# Mutating an antibody Fv against a DUF6894 protein

The target is a DUF6894 domain-containing protein from Pseudomonadota.

Target sequence: MPMLYFFNIIEGSVEIPDPEGTDLPSWEAAQEEAAAVVRELSREFPGRFGSRSVLEVVTGCGRRVMALPIRGHWYSLT

Starting Fv, with heavy (HC) and light (LC) chains each numbered sequentially: VH: EVQLQESGPSLVKPSQTLSLTCSVTGDSNIVYMRNWIRKFPGNKLEYMGYILFLGRTYYNPSLKSRISITRDTSKNQYYLQLNSVTTEDTATYYCARAGDGNVLVYWGQGTTLTVSS VL: DVLMTQTPLSLPVSLGDQASISCRSSQSVVRGRRPNRREWYLQKPGQSPKLLIYKISNRFSGVPDRFSGSGSGTDFTLKISRVEAEDLGVYYCFQHAHKPFTFGAGTKLELK

Predicted complex (target, then binder):
Amino acid sequence: MPMLYFFNIIEGSVEIPDPEGTDLPSWEAAQEEAAAVVRELSREFPGRFGSRSVLEVVTGCGRRVMALPIRGHWYSLT
Amino acid sequence: EVQLQESGPSLVKPSQTLSLTCSVTGDSNIVYMRNWIRKFPGNKLEYMGYILFLGRTYYNPSLKSRISITRDTSKNQYYLQLNSVTTEDTATYYCARAGDGNVLVYWGQGTTLTVSS
Amino acid sequence: DVLMTQTPLSLPVSLGDQASISCRSSQSVVRGRRPNRREWYLQKPGQSPKLLIYKISNRFSGVPDRFSGSGSGTDFTLKISRVEAEDLGVYYCFQHAHKPFTFGAGTKLELK
């Protein structure tokens, strides 16, 4: 379903809302975008995000549709 | 202990380009929104625009194509460029970093720019 | 654009007085799950703006409890229960729910 999706960063009690949003054609496209954003955040800013950091995806009408953990380089269990 | 400091000229002539730098210290977390705000003589505040951590920008339509905001994440700095200034651009310019909820929590001291012939 | 109308624009007080400053937005500032993107700032002479109240009613860290915020719909209010000398300056309301983000014109709190 085409709509505006907001990709918010949640770190415990701290929220960094996406002030722009992105027009995407479907839930599947939003999931792919969310995964790409998480990967870029982890790569670009290693060690900046803790294990509780989450990328929250919300629609323009405010519906929360998914949440992906953000994992920094220092978070590796290996 | 986040600190912001504006730097740049205090005087420019009409038609010139204003260039300002905001240096951020005490915090390496770049995910927070970086903002520019100005205060005119007479105490009116105007929100100018922001740059996000992945480089996406927003500009107040009142400034249109005259404004540019850029960043250098390796230096923890971001920049304001305002082209074709007039005396109406005389103001104190503030950089501000957002915190929780995109609230403008941390402000620089401000730098006063006069545009005069 | 969302116009933020502050009243009064000038508020003369004596120390110890209660003070009240109102802000009205020209349209609803609700967006998604964030209907409360409204703040109060104080700018003292020679200083940068300082956050007092965020999300309509929450005092920022270090702000004295004599400051309080309230509001609903298009209206929100800042109250000071007992004005002290350090409270003098210009108060601004701000909304960041709708672009462009806008400040009120300011209210100068000053001694009679």

All structures and binding changes here are computational predictions, not laboratory measurements.

## Step 1: HC Y50F

HC Y50F is expected to leave affinity about the same, so the starting design remains the running best. The ring still rests on target P19 and E20 but loses its hydrogen bond to E20, suggesting that the hydroxyl is dispensable.

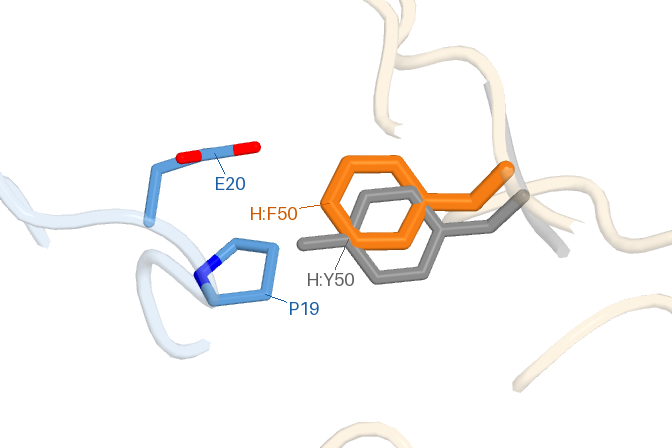
HC Y50F beside target P19 and E20, with the old side chain gray, the new one orange and target residues blue. Throughout, dashed lines are the polar contacts of just the one model drawn; the discussion ignores those that don't recur across predictions.

## Step 2: HC M33R + N102F

This pair is expected to reduce affinity sharply and is dropped. HC M33 originally lies against target P19, while HC N102 touches P17 and hydrogen-bonds to its backbone. The variant has no reliable placement, so crowding or a buried charge is only a guess.

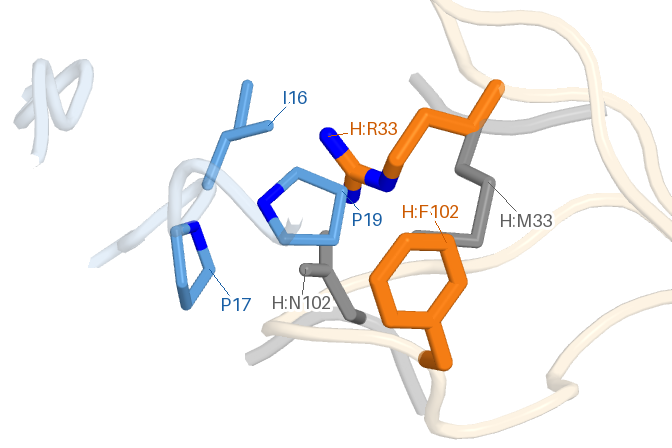
HC M33R + N102F laid onto the earlier pose, with target I16, P17 and P19.

## Step 3: HC L54F + D100N

Expected affinity hardly moves, and neither mutation is kept. HC F54 loses the leucine's contact with target E40. HC N100 preserves the contact with V14 and the hydrogen bond to the E15 backbone, adding another to the S13 backbone. Gains and losses may cancel.

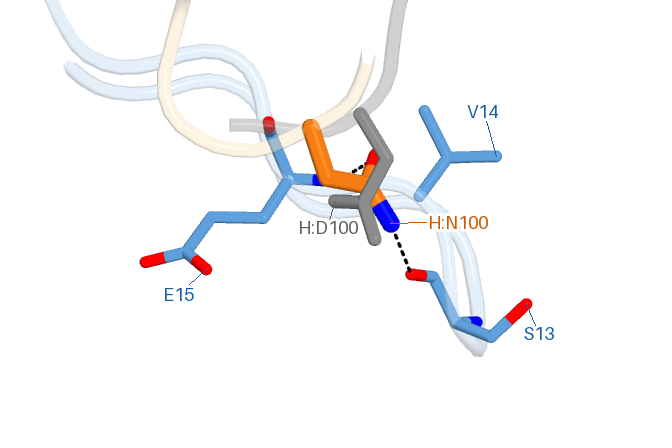
HC D100N with target S13, V14 and E15.

## Step 4: HC N29D

HC N29D is expected to enhance affinity and becomes the running best. The asparagine only grazes target R48, whereas the similarly sized aspartate forms a salt bridge with it, and HC V31 now meets R48 too. Charge complementarity is the likely gain.

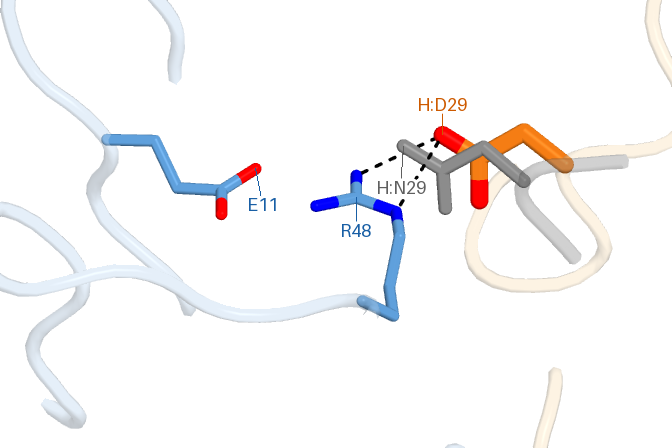
HC N29D with target E11 and R48.

## Step 5: HC N102Y + LC R34L

A large reduction in affinity is expected, and the pair is discarded. The mutations remove the amide of HC N102, which bonds to the target P17 backbone, and the charge of LC R34, which pairs with E15 and E56. No credible pose emerges. As in step 2, an aromatic at HC 102 is a suspect, though never tested alone.

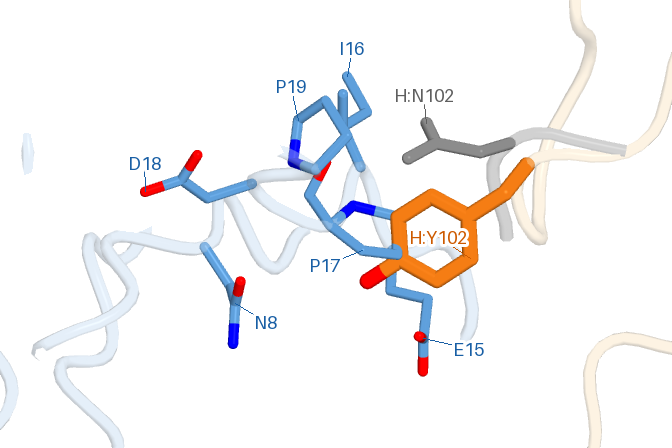
HC N102Y laid onto the earlier pose, with target N8 and E15 through P19.

## Step 6: HC I30V + L52P + L54N

Together these are expected to make little difference to affinity, and the running best stands. HC V30 still meets target F45, and HC P52 still meets P19. HC N54 gives up the leucine's contacts with E40, L41, E44 and F45, perhaps offset by HC F53 reaching I16 and D18.

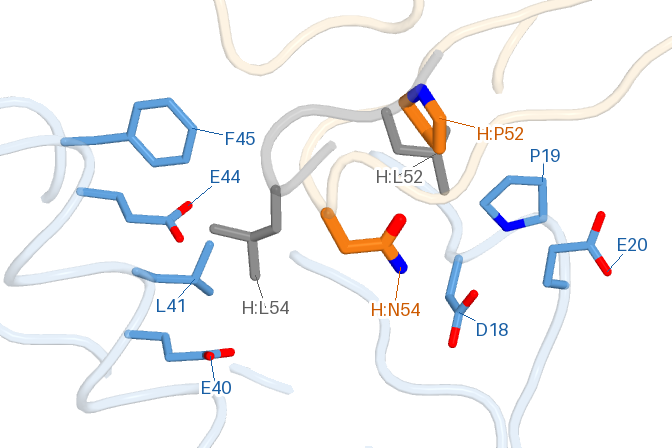
HC L52P + L54N with target D18 through E20, E40, L41, E44 and F45.

## Step 7: HC D100S + LC G32E

This combination is expected to enhance affinity, and both mutations are carried forward. The contacts do not explain why. HC S100 meets target V14 and the E15 backbone just as the aspartate does, while LC E32 finds no stable partner. Removing a negative charge near E15 might help, but step 3 also does that without a net gain.

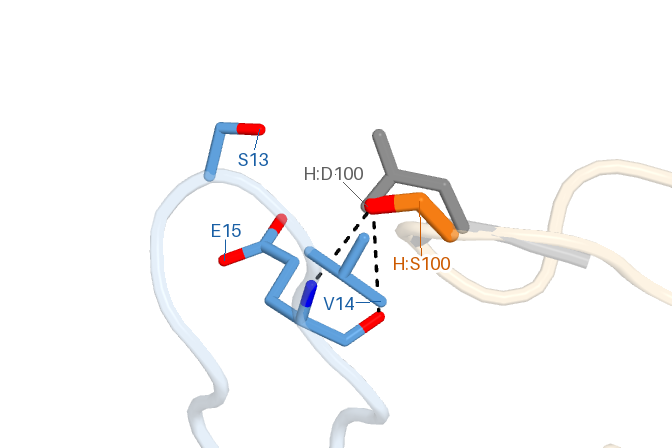
HC D100S with target S13, V14 and E15.

## Step 8: LC R31Y + R37F + K99L

These mutations are expected to enhance affinity, giving a new running best. LC Y31 lies against target L4, F6 and G60, where the arginine has no lasting contact. LC F37 settles onto P17, which its predecessor only brushes. LC L99 trades a salt bridge with E20 and a hydrogen bond to the P19 backbone for packing against E20. Replacing flexible, charged side chains with more hydrophobic ones plausibly suits this surface, although their separate contributions are unknown.

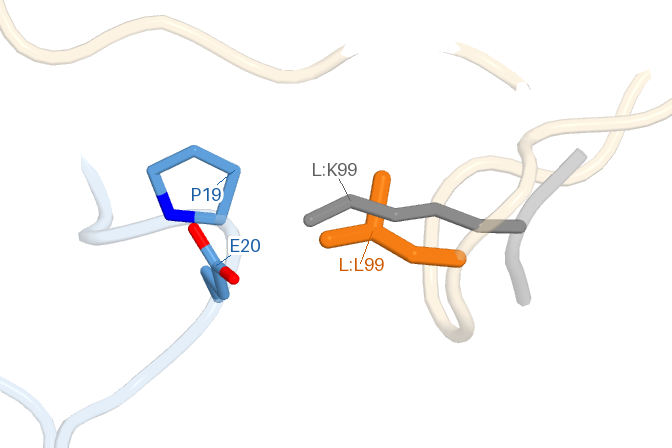
LC K99L with target P19 and E20.

## Step 9: HC V31L

No appreciable change in affinity is expected, so the valine stays. Leucine adds target F45 to the existing contacts with I16, R48 and F49. Meanwhile LC Y31 leaves L4, F6 and G60, which may offset the extra packing.

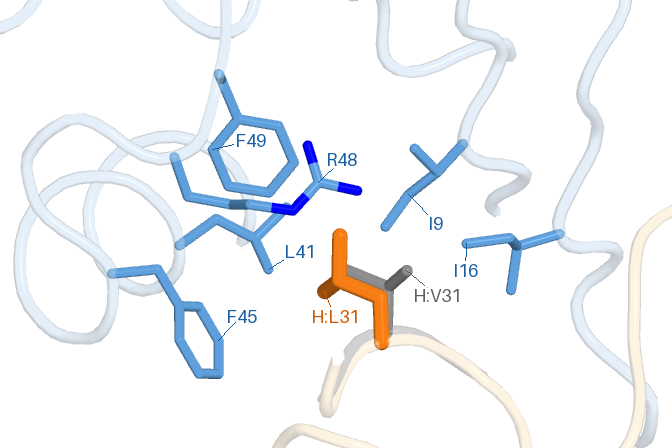
HC V31L with target I9, I16, L41, F45, R48 and F49.

## Step 10: HC V31A + R56D + LC R34Y

Affinity is expected to fall steeply, and the set is rejected. The mutations shrink HC V31 in its largely hydrophobic site, reverse the charge facing target E20, and replace LC R34, which now contacts F6 and bonds to the D18 and P19 backbone. With no trustworthy pose, any of these could be responsible.

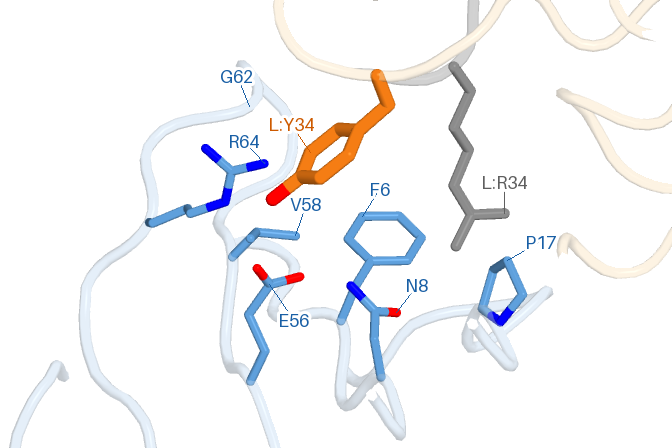
LC R34Y laid onto the earlier pose, with target F6, N8, P17, E56, V58, G62 and R64.

## Step 11: HC D29P + I30R

This pair is expected to reduce affinity greatly and is not retained. HC P29 loses the salt bridge with target R48. HC R30 still touches F45 but brings positive charge to that neighborhood, and HC V31 loses F49. Proline may also distort the loop.

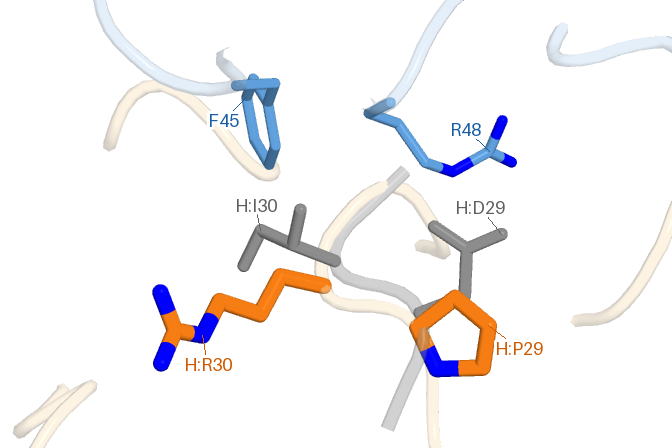
HC D29P + I30R with target F45 and R48.

## Step 12: HC D29W + LC R34W

The running best stays, as these mutations are expected to reduce affinity severely. HC W29 abandons target R48 and only skims E11, while LC W34 keeps none of the arginine's contacts. The pose shifts, and LC R33 and LC K55 lose their salt bridges with E15, suggesting that the added bulk is poorly accommodated.

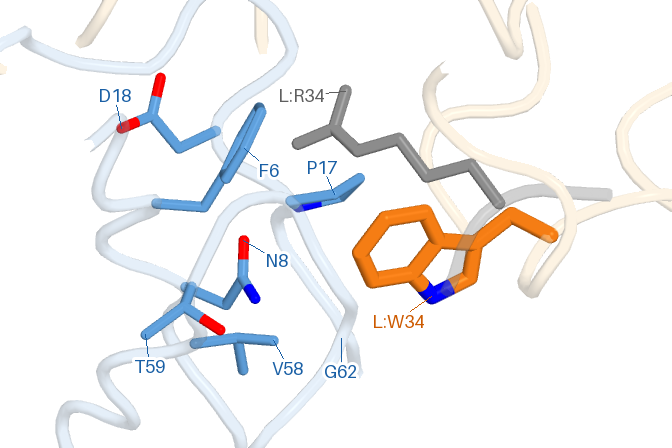
LC R34W with target F6, N8, P17, D18, V58, T59 and G62.

## Step 13: HC R56K + T57Y + LC R34L

Expected affinity is essentially level, and nothing is carried forward. HC K56 pairs with target D18 instead of E20, and HC 57 stays peripheral. LC L34 disengages, while HC R71 gains a salt bridge with E44. LC R34 thus looks replaceable here, which hints that HC N102Y drives the loss in step 5, although the backgrounds differ.

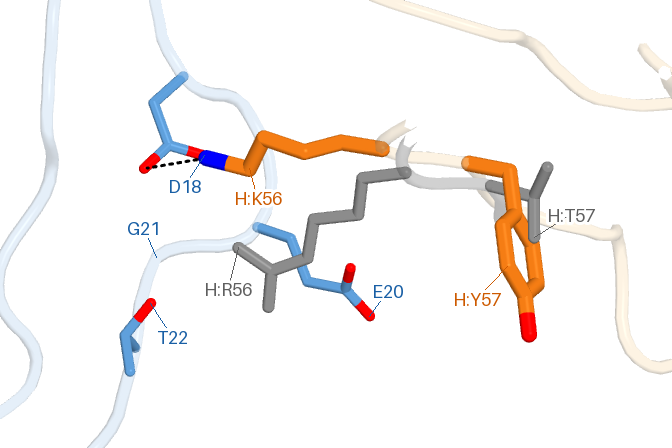
HC R56K + T57Y with target D18, E20, G21 and T22.

## Step 14: HC Y50E

HC Y50E is expected to reduce affinity and is set aside. Glutamate scarcely reaches target P19, loses the hydrogen bond to E20 and places a like charge nearby. Since phenylalanine is tolerated in step 1, the lost ring or added charge probably matters more than the hydroxyl.

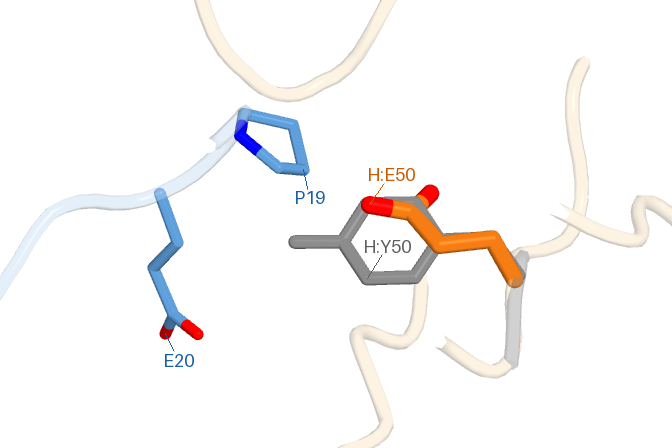
HC Y50E with target P19 and E20.

## Step 15: HC S100W + LC Y31L

Lower affinity is expected, so the running best holds. HC W100 spreads across target E11, V14, E15 and I16 but loses the hydrogen bond to the E15 backbone, and HC Y32 comes off V14. LC L31 lacks the tyrosine's contacts with L4, F6 and G60. Either mutation could contribute.

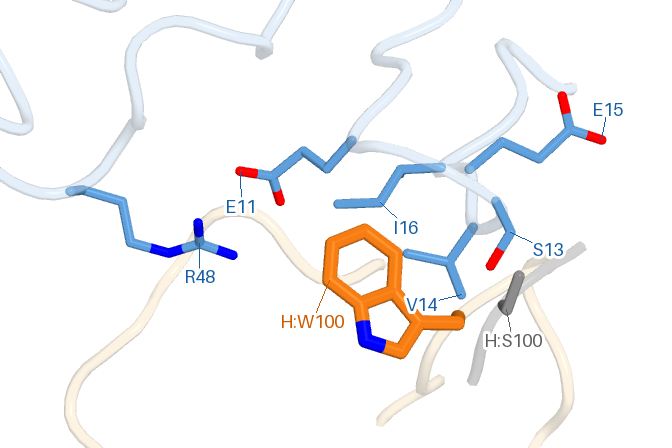
HC S100W with target E11, S13 through I16, and R48.

## Step 16: HC V31L + Y32F + LC R33S

These are expected to leave affinity roughly unchanged and are not adopted. HC L31 again adds target F45, and HC F32 keeps V14 and I16. LC S33 loses the salt bridges with E15 and E56 but retains V58, touches G62 and hydrogen-bonds to the T59 backbone, which may compensate.

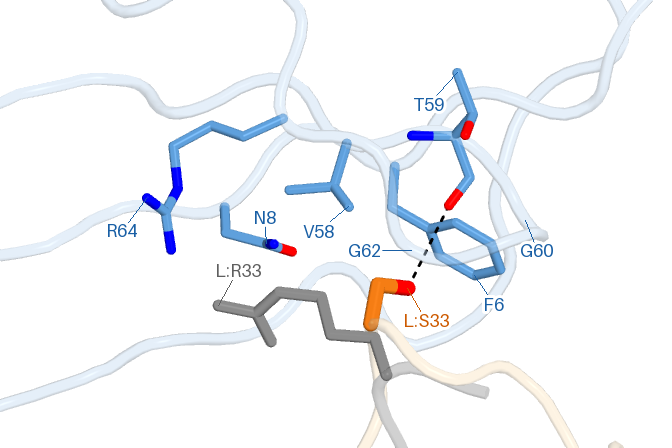
LC R33S with target F6, N8, V58, T59, G60, G62 and R64.

## What this target wants from a binder

The overall best is the step 8 design, carrying HC N29D + D100S and LC R31Y + G32E + R37F + K99L. Its interface is confidently modelled, and its predicted affinity is far above that of the start.

Final sequences: VH: EVQLQESGPSLVKPSQTLSLTCSVTGDSDIVYMRNWIRKFPGNKLEYMGYILFLGRTYYNPSLKSRISITRDTSKNQYYLQLNSVTTEDTATYYCARAGSGNVLVYWGQGTTLTVSS VL: DVLMTQTPLSLPVSLGDQASISCRSSQSVVYERRPNFREWYLQKPGQSPKLLIYKISNRFSGVPDRFSGSGSGTDFTLKISRVEAEDLGVYYCFQHAHLPFTFGAGTKLELK

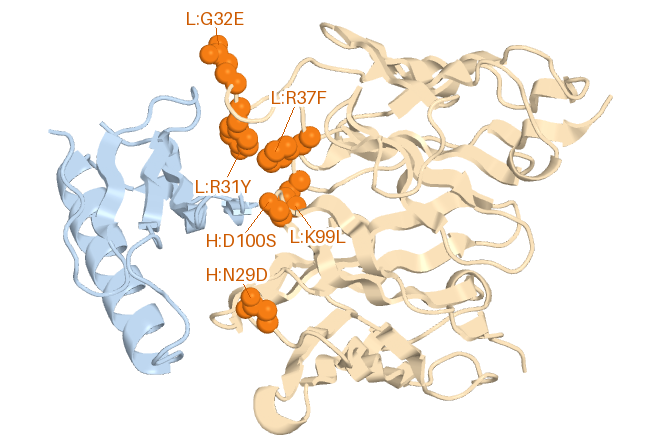
The final complex, with the target pale blue, the binder pale orange and mutated side chains as orange spheres.

The predictions favor an acidic side chain at HC 29 opposite target R48, the only gain traced to a single mutation. Beside it, aliphatic residues at HC 30 and 31 and aromatics at HC 32 and 53 cover the hydrophobic surface formed by target I9, V14, I16, L41, F45 and F49.

Along target E15 to E20, they favor small polar residues at HC 100 and 102, which join HC G101 in hydrogen-bonding to the backbone. An aromatic ring at HC 50 suits P19, and a positive charge at HC 56 suits D18 or E20. Aromatics at LC 31 and 37 and leucine at LC 99 are favored as a group, covering target L4, F6, P17 and E20.

The clearest thing to avoid is glutamate at HC 50. Aromatics at HC 100, HC 102 or LC 34, arginine at HC 30 or 33, aspartate at HC 56 and loss of HC D29 also accompany lower predicted affinity, though only in combination with other mutations.